Designing a nanobody against a YopX domain protein

The target, a YopX protein domain-containing protein, poses a mixed chemical problem. Its site combines helices and strands, with hydrophobic side chains, acidic groups and polar backbone close together. A binder must cover the greasy parts while compensating any polar group that it strips of water.

Target sequence: MTADEEKLKYIDDLEIIGIGESIHLFIDGLNCLVRRVDLGHLCGYVELPIDYTGDYESIECHGCITYYGRDDEIFPTNGFYIGFDTAHYTDWNPWMTFTSVETYKDFGFVVTELVKIAKQVKAGIS

Starting nanobody: DVQLQESGGGLVQAGGSLRLSCAASGSIDDFFVMGWWRQAPGKEREFVARIINGEATKLADSVKGRFTISIDSAENTLALQMNRLKPEDTAVYYCFALRYGSYWGQGTQVTVSS

Backbone model:
Amino acid sequence: MTADEEKLKYIDDLEIIGIGESIHLFIDGLNCLVRRVDLGHLCGYVELPIDYTGDYESIECHGCITYYGRDDEIFPTNGFYIGFDTAHYTDWNPWMTFTSVETYKDFGFVVTELVKIAKQVKAGIS
Amino acid sequence: DVQLQESGGGLVQAGGSLRLSCAASGSIDDFFVMGWWRQAPGKEREFVARIINGEATKLADSVKGRFTISIDSAENTLALQMNRLKPEDTAVYYCFALRYGSYWGQGTQVTVSS
Repeated sequence: MTADEEKLKYIDDLEIIGIGESIHLFIDGLNCLVRRVDLGHLCGYVELPIDYTGDYESIECHGCITYYGRDDEIFPTNGFYIGFDTAHYTDWNPWMTFTSVETYKDFGFVVTELVKIAKQVKAGIS
Repeated sequence: DVQLQESGGGLVQAGGSLRLSCAASGSIDDFFVMGWWRQAPGKEREFVARIINGEATKLADSVKGRFTISIDSAENTLALQMNRLKPEDTAVYYCFALRYGSYWGQGTQVTVSS
């Protein structure tokens, strides 16, 4: 897929979730969030339930877990969230000049990753 | 594998109304996003409307005030109510759904005559 085709995917995806927007999802009973940051790429987050005892750093996802935190206005609860982004060197992004191998990671991609993360989080509940 | 089937298209006079439906295999309440895109001959596909979690709606500026998107859980369908139709609304309308992947219907033709 060319860089122009990736840009078209990005433009279409802005109609689902626009710049600065956040969409709350419930996946396997867990609070999740997809956010499009001001730079234009998407991030995904999953709340760690209070009874989670696993090692969130070992959770497998796109580019690994790169966020751990709480108390951000964008989150629907006061719990701790883990998250990942789609701004890695293999990801097409509107703010970077890339070669020809990068792919845009759209809303559907992020939701699919959140499902995978949620399953791993659920497995970490004692 | 999700299958989407549009219906309700047809020929209508300008100012008229049509209601499109999209039936999904499986429960429609399981989709995170559903929506409608359209494509007129010789033009790029364009956004019409989408609904997230069955609640959060967005419509294209060109159809605001005329079109309404909704989910009918009892009928297990996504609907697009199109009122005060204009010739510019003539297009093939495609149903879109997202759960663990993105799925598109085959489209239904809407033709608005003056």

All structures and outcomes here come from computational prediction, not from measurement. Residues are numbered sequentially along each chain, without an antibody numbering scheme. Each design is made from, and compared with, the best so far, called the incumbent.

At the start, the nanobody uses all three binding loops. In CDR1, F32 and V33 meet hydrophobic target residues. In CDR2, R50, N53 and K58 hydrogen-bond to target backbone, while in CDR3, F96, L98 and Y100 lie against the helices. Framework residues W37, R45 and F47 also reach the target.

Design 1. Is predicted binding lower or higher after I52S+F96L+L98Y?

Result: Higher, and this becomes the incumbent. In CDR2, I52 rests against target I23, whereas the small, polar serine hydrogen-bonds to the backbone of target H24. In CDR3, L96 gives up the phenylalanine's contact with target I16. Y98 leaves target F107 but keeps G108 and V111, adding a hydrogen bond to the G108 backbone. The binder also shifts, bringing its R50 against target E21 and I23. The new polar contacts may help, but no single mutation can take the credit.

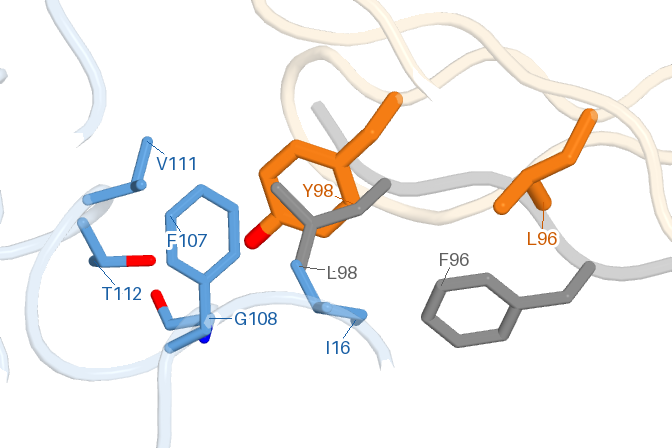
L98Y and F96L near target I16, F107, G108 and V111, with old side chains gray, new ones orange and target residues blue. Throughout, dashed lines are the polar contacts of just the one model drawn; a bond that most other predictions lack is treated as absent in the text.

Design 2. Is R50G likely to make the binder stickier toward the target?

Result: No, likely far less sticky. In the incumbent, R50 of CDR2 hydrogen-bonds to the backbone of target I16, forms a salt bridge with E21 and lies against I23. Glycine has no side chain to offer, and no reliable binding arrangement is predicted. Arginine's combination of reach, charge and hydrogen-bond donors appears to anchor this region.

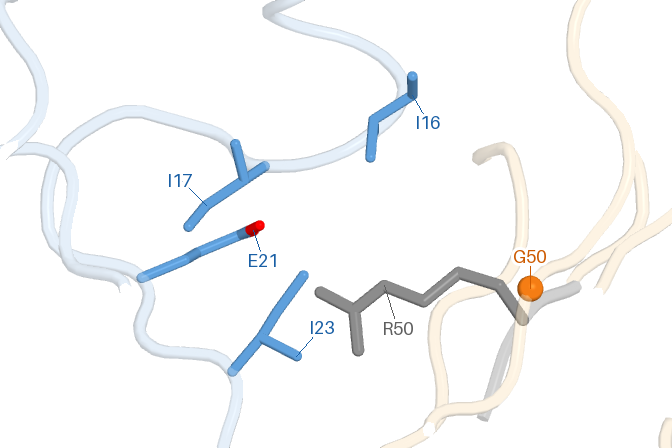
R50G beside target I16, E21 and I23.

Design 3. What is the net effect on binding of F32T+G54Y+Y98L?

Result: A large predicted loss. The mutations remove the F32 ring from target I27, V111 and V115, and the Y98 side chain from beside target G108. They also add bulk at G54, whose backbone pairs with that of target H24. Any of these could hurt, and the modelled complex is too uncertain to separate them.

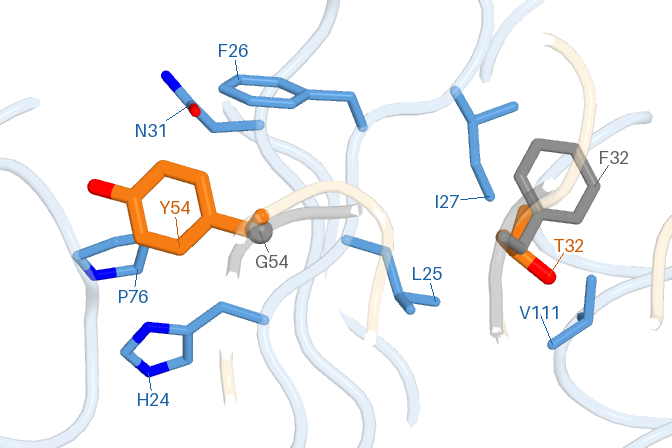
F32T and G54Y near target H24, F26, I27 and V111.

Design 4. Is complex formation favoured or disfavoured by K58R?

Result: Neither; the prediction is about the same, and the incumbent stays. Arginine keeps this CDR2 position's salt bridge with target E21 and its hydrogen bond to the E15 backbone, though not the one to L14. One long, positive side chain seems able to stand in for another.

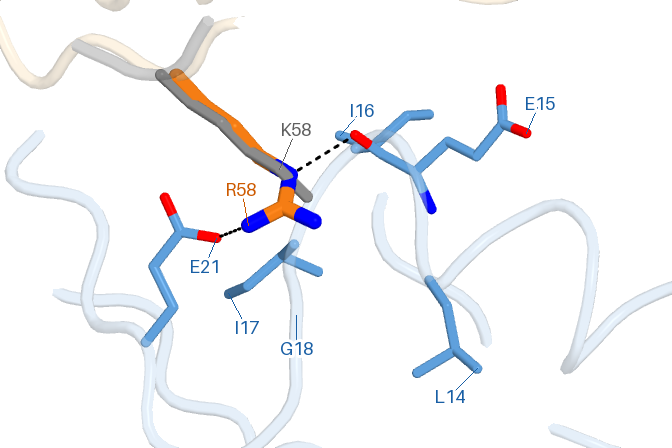
K58R beside target L14, E15 and E21.

Design 5. Does Y98D make predicted binding lower or higher?

Result: Much lower. Tyrosine covers target G108 and V111 and hydrogen-bonds to the G108 backbone, while the aspartate variant cannot be placed with confidence. A likely reason is the cost of burying a short, charged side chain against a largely nonpolar helix surface.

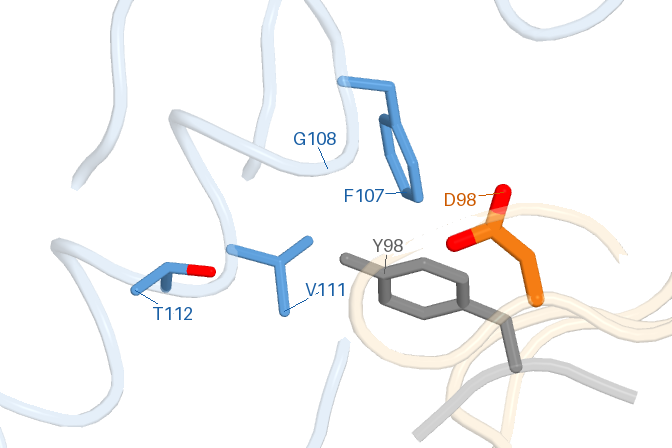
Y98D beside target F107, G108 and V111.

Design 6. Is Y98S likely to strengthen the binder's hold?

Result: No, it likely weakens it. Serine touches target F107 but loses the tyrosine's contacts with G108 and V111. Elsewhere, binder R50 loses its hydrogen bond to target I16, and binder F32 leaves target V115. New contacts from binder W37, R45 and L96 to target E15 and I16 apparently do not compensate.

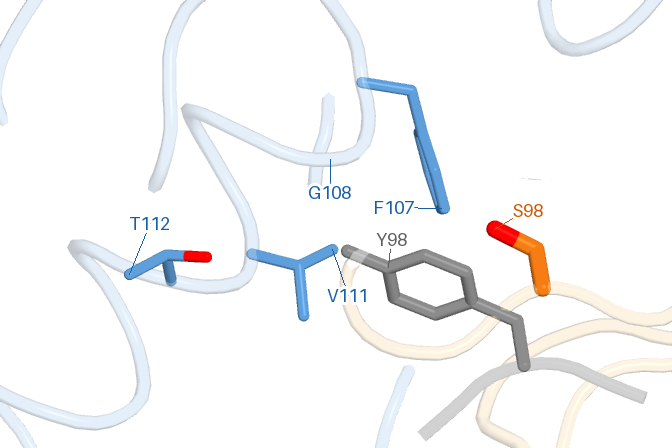
Y98S beside target F107, G108 and V111.

Design 7. What does V33T+R50Y+G54H do to binding overall?

Result: A large net loss is predicted, with no dependable model of the complex. Threonine adds polarity where V33 meets target F107, histidine enlarges position 54 beside target H24, and tyrosine removes the charge that R50 offers target E21. Given R50G, losing the arginine could be enough, though the other mutations may contribute.

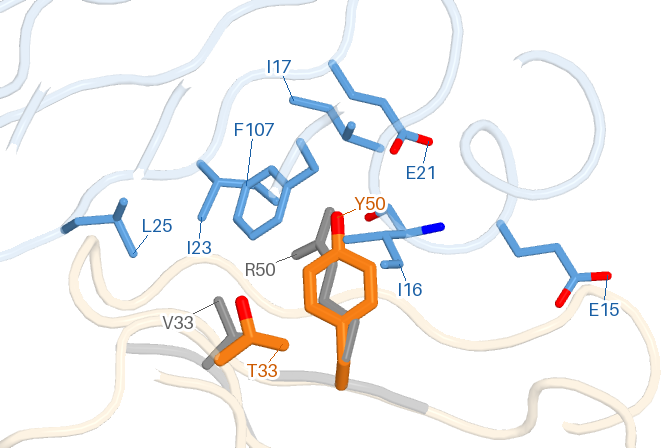
R50Y and V33T, laid onto the incumbent's pose, near target I16, E21, I23 and F107.

Design 8. Does F32V+A56N+K58N favour or disfavour the complex?

Result: It is predicted to disfavour it. The smaller V32 keeps target V111 and gains L25, but no longer reaches I27 or V115. Binder position 56 moves from target I23 to H24. N58 replaces the salt bridge to target E21 with a hydrogen bond and drops the backbone bonds to L14 and E15. Reduced hydrophobic coverage and weaker polar contacts are both plausible causes.

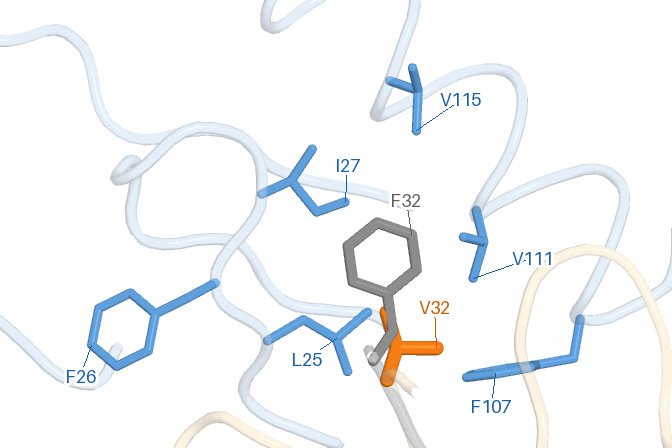
F32V among target L25, I27, V111 and V115.

Design 9. Is modelled binding lower or higher after S52I?

Result: Far lower. Restoring the original isoleucine removes the hydroxyl at a position that hydrogen-bonds to the backbone of target H24, and no convincing complex emerges. This reversal isolates one mutation from design 1. It suggests that the incumbent depends on a small, polar residue beside the strand.

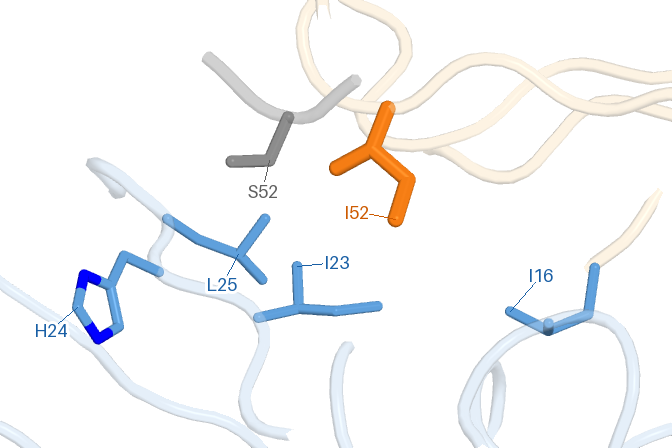
S52I beside target I23, H24 and L25.

Design 10. Should K58L make the binder stickier?

Result: No, likely less sticky. Leucine only grazes target E21, losing lysine's salt bridge and its hydrogen bonds to the L14 and E15 backbone. Binder A56 also parts from target I23. This branched side chain seems to surrender the polar contacts without supplying much packing in return.

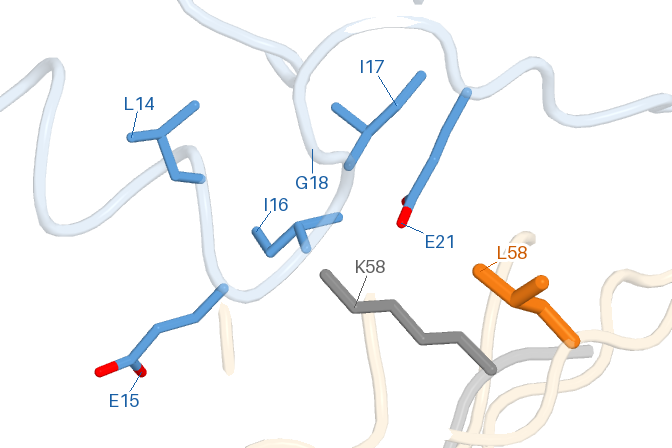
K58L beside target L14, E15 and E21.

Design 11. What is the net effect of giving the incumbent G54A?

Result: A predicted gain in binding, and the mutation is carried forward. Glycine makes a backbone hydrogen bond with target H24, whereas alanine nestles against H24, L25 and F26. The added methyl group probably fills space along the strand. The gain comes even though binder R50 loses its salt bridge to target E21 in this model.

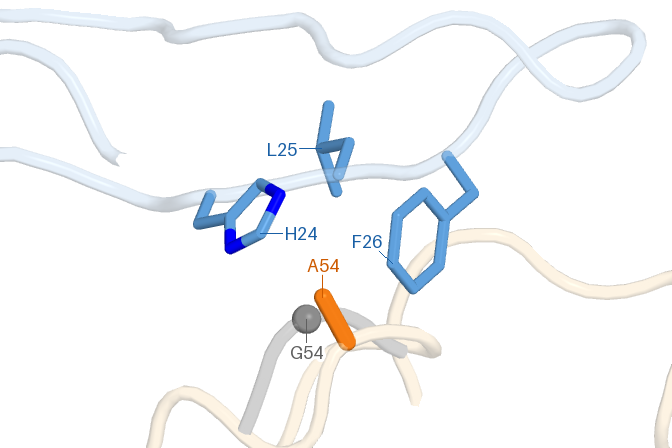
G54A beside target H24, L25 and F26.

Design 12. Is complex formation favoured or disfavoured by Y98Q?

Result: Strongly favoured in the prediction, giving a new incumbent. Glutamine trades tyrosine's contacts with target G108 and V111 for packing against F107. Binder F32 moves from target V115 to L25, binder V33 gains target I23, and binder W37 replaces F47 against target E15.

A flexible, neutral side chain may let the neighbouring residues settle more closely. Touching target F107 cannot be the whole explanation, since serine does so too and fares worse than tyrosine. The contacts alone do not account for the size of the gain.

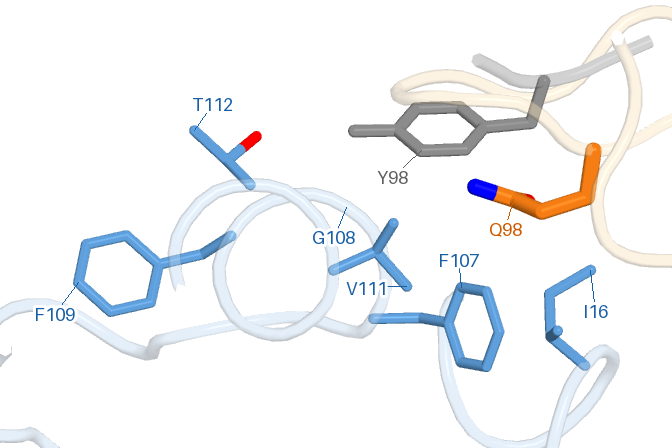
Y98Q near target F107, G108 and V111.

Design 13. Is binding expected to be lower or higher after A54N?

Result: Lower. Asparagine still meets target H24 and F26 but loses L25, and binder K58 loses its packing against target E21. This spot on the strand seems to suit a compact methyl group better than a larger, polar amide.

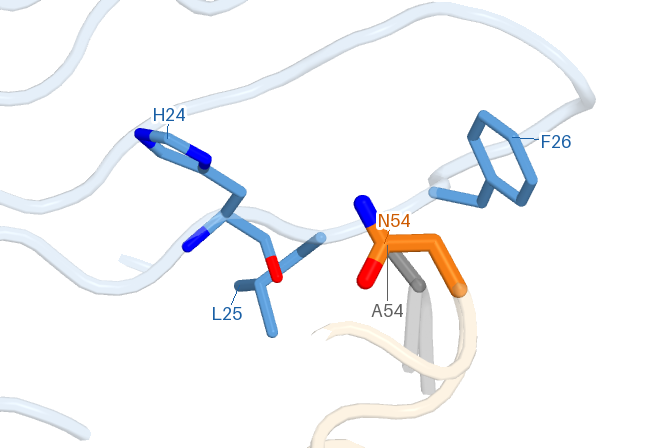
A54N beside target H24, L25 and F26.

Design 14. Is V33L+R50Q+S52V likely to tighten binding?

Result: No, binding is likely much weaker, and the binder's placement becomes uncertain. Leucine enlarges V33 where it fits against target I23 and F107. Glutamine cannot reproduce the R50 salt bridge to target E21, which is present again in the incumbent. Valine removes the S52 hydroxyl beside target H24. Earlier single mutations make positions 50 and 52 the leading suspects.

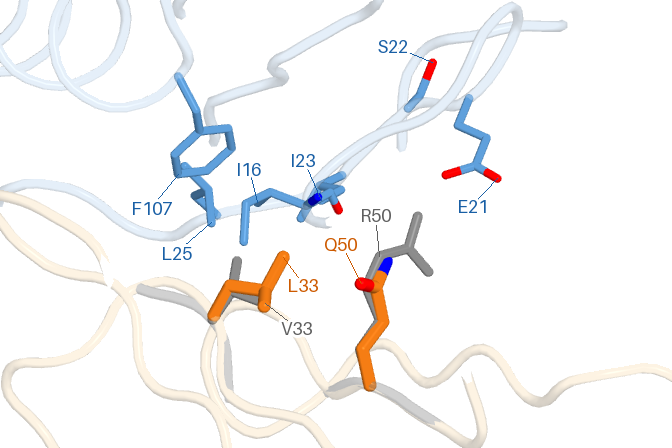
R50Q and V33L, laid onto the incumbent's pose, near target I16, E21, I23 and F107.

Design 15. What net change in binding follows F32V+R50W+N53S?

Result: A large predicted loss. Yet many contacts survive: V32 still meets target L25, I27 and V111, W50 keeps target I16 and I23, and S53 retains the hydrogen bond to the backbone of target F26. However, the binder shifts, and the salt bridges from its R50 to target E21 and from its R45 to target E15 disappear. Lost charge pairing may matter, as may valine's smaller surface, but neither is tested alone.

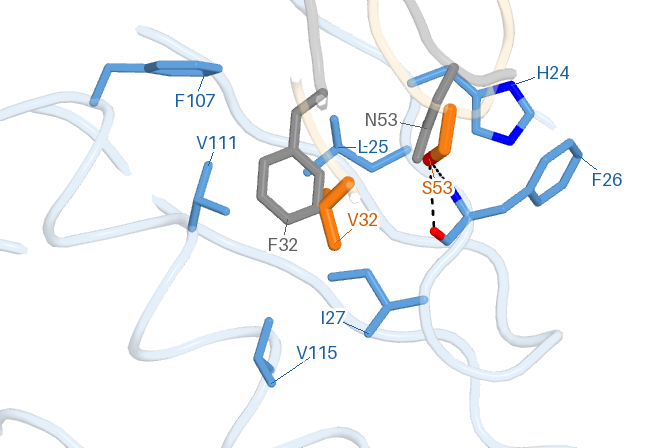
F32V and N53S near target L25, F26, I27 and V111.

Design 16. Does K58F favour or disfavour complex formation?

Result: Neither; predicted binding is essentially unchanged, so K58 stays. Phenylalanine loses the salt bridge but still lies against target E21. Charge therefore seems dispensable here in this incumbent. The broad ring may provide packing that leucine does not, although leucine was tried in an earlier background.

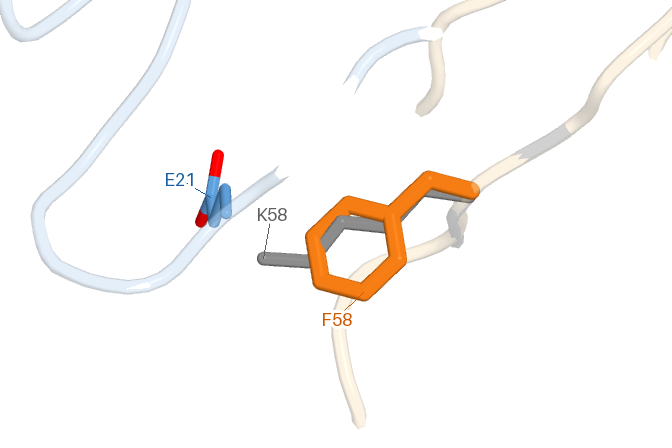
K58F beside target E21.

Design 17. Is computed binding lower or higher after Q98P?

Result: Lower. Proline keeps target F107 and adds I16, but the surrounding contacts rearrange. Binder F32 trades target L25 for F26 and V115, binder V33 leaves target I23, and binder R45 loses its salt bridge with target E15. Proline's rigid backbone may reshape CDR3 and undo part of the fit that glutamine allows.

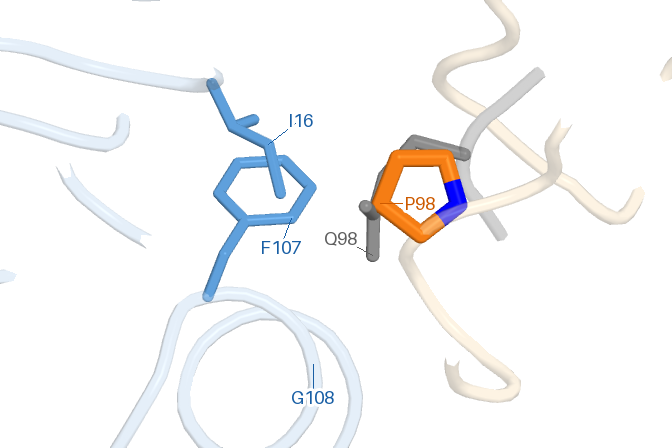
Q98P near target I16, F107 and G108.

Design 18. Is Y100Q likely to make the binder stickier?

Result: No, likely less sticky. In CDR3, the tyrosine lies across target V111 and T112, while glutamine touches only V115. An aromatic ring probably covers this stretch of helix better than a narrow, polar side chain.

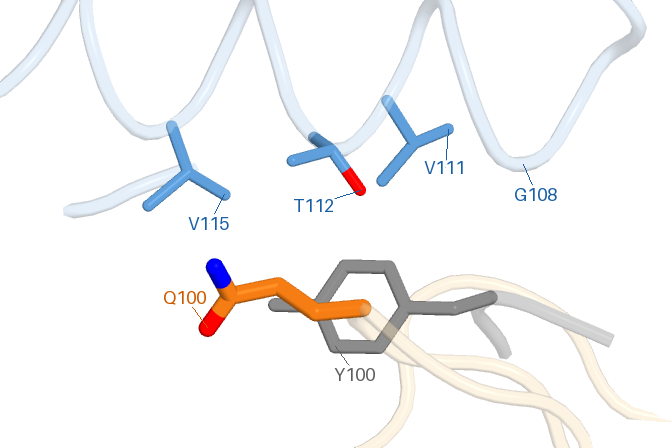
Y100Q beside target V111, T112 and V115.

The best overall is design 12, which differs from the start by I52S+G54A+F96L+L98Q. Its predicted binding is far better than the starting nanobody's, and its interface is modelled with confidence.

Final nanobody: DVQLQESGGGLVQAGGSLRLSCAASGSIDDFFVMGWWRQAPGKEREFVARISNAEATKLADSVKGRFTISIDSAENTLALQMNRLKPEDTAVYYCLAQRYGSYWGQGTQVTVSS

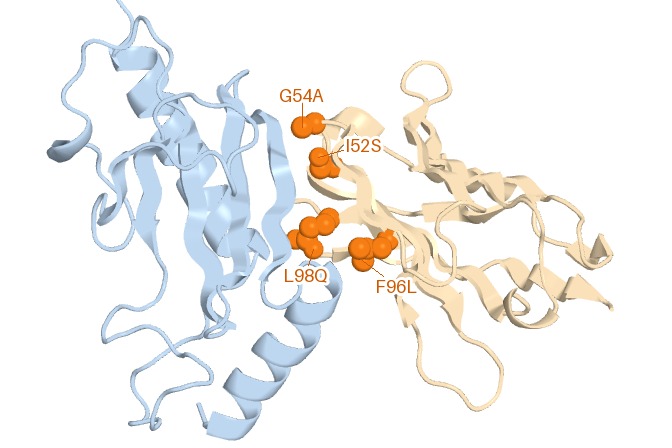
The whole final complex, with the target pale blue, the binder pale orange and side chains that differ from the start as orange spheres.

For this target, the predictions favour a CDR2 fitted closely to the strand. Binder R50 links target I16, E21 and I23, while binder S52 and N53 hydrogen-bond to the backbone of target H24 and F26. At binder position 54, alanine is preferred to glycine or asparagine. Position 58 is more tolerant, accepting lysine, arginine or phenylalanine against target E21.

Around that core, the favoured design places hydrophobic F32 and V33 on target I23, L25, I27, F107 and V111, although neither binder position is tested alone. Along the helix, the predictions prefer neutral, flexible Q98 against target F107 and aromatic Y100 over target V111 and T112. Binder W37, R45 and L96 complete the interface at target E15 and I16.

In the binder, the predictions argue against removing R50, putting a branched hydrophobic residue at 52 or leucine at 58, using aspartate, serine or proline at 98, and exchanging the ring at 100 for glutamine.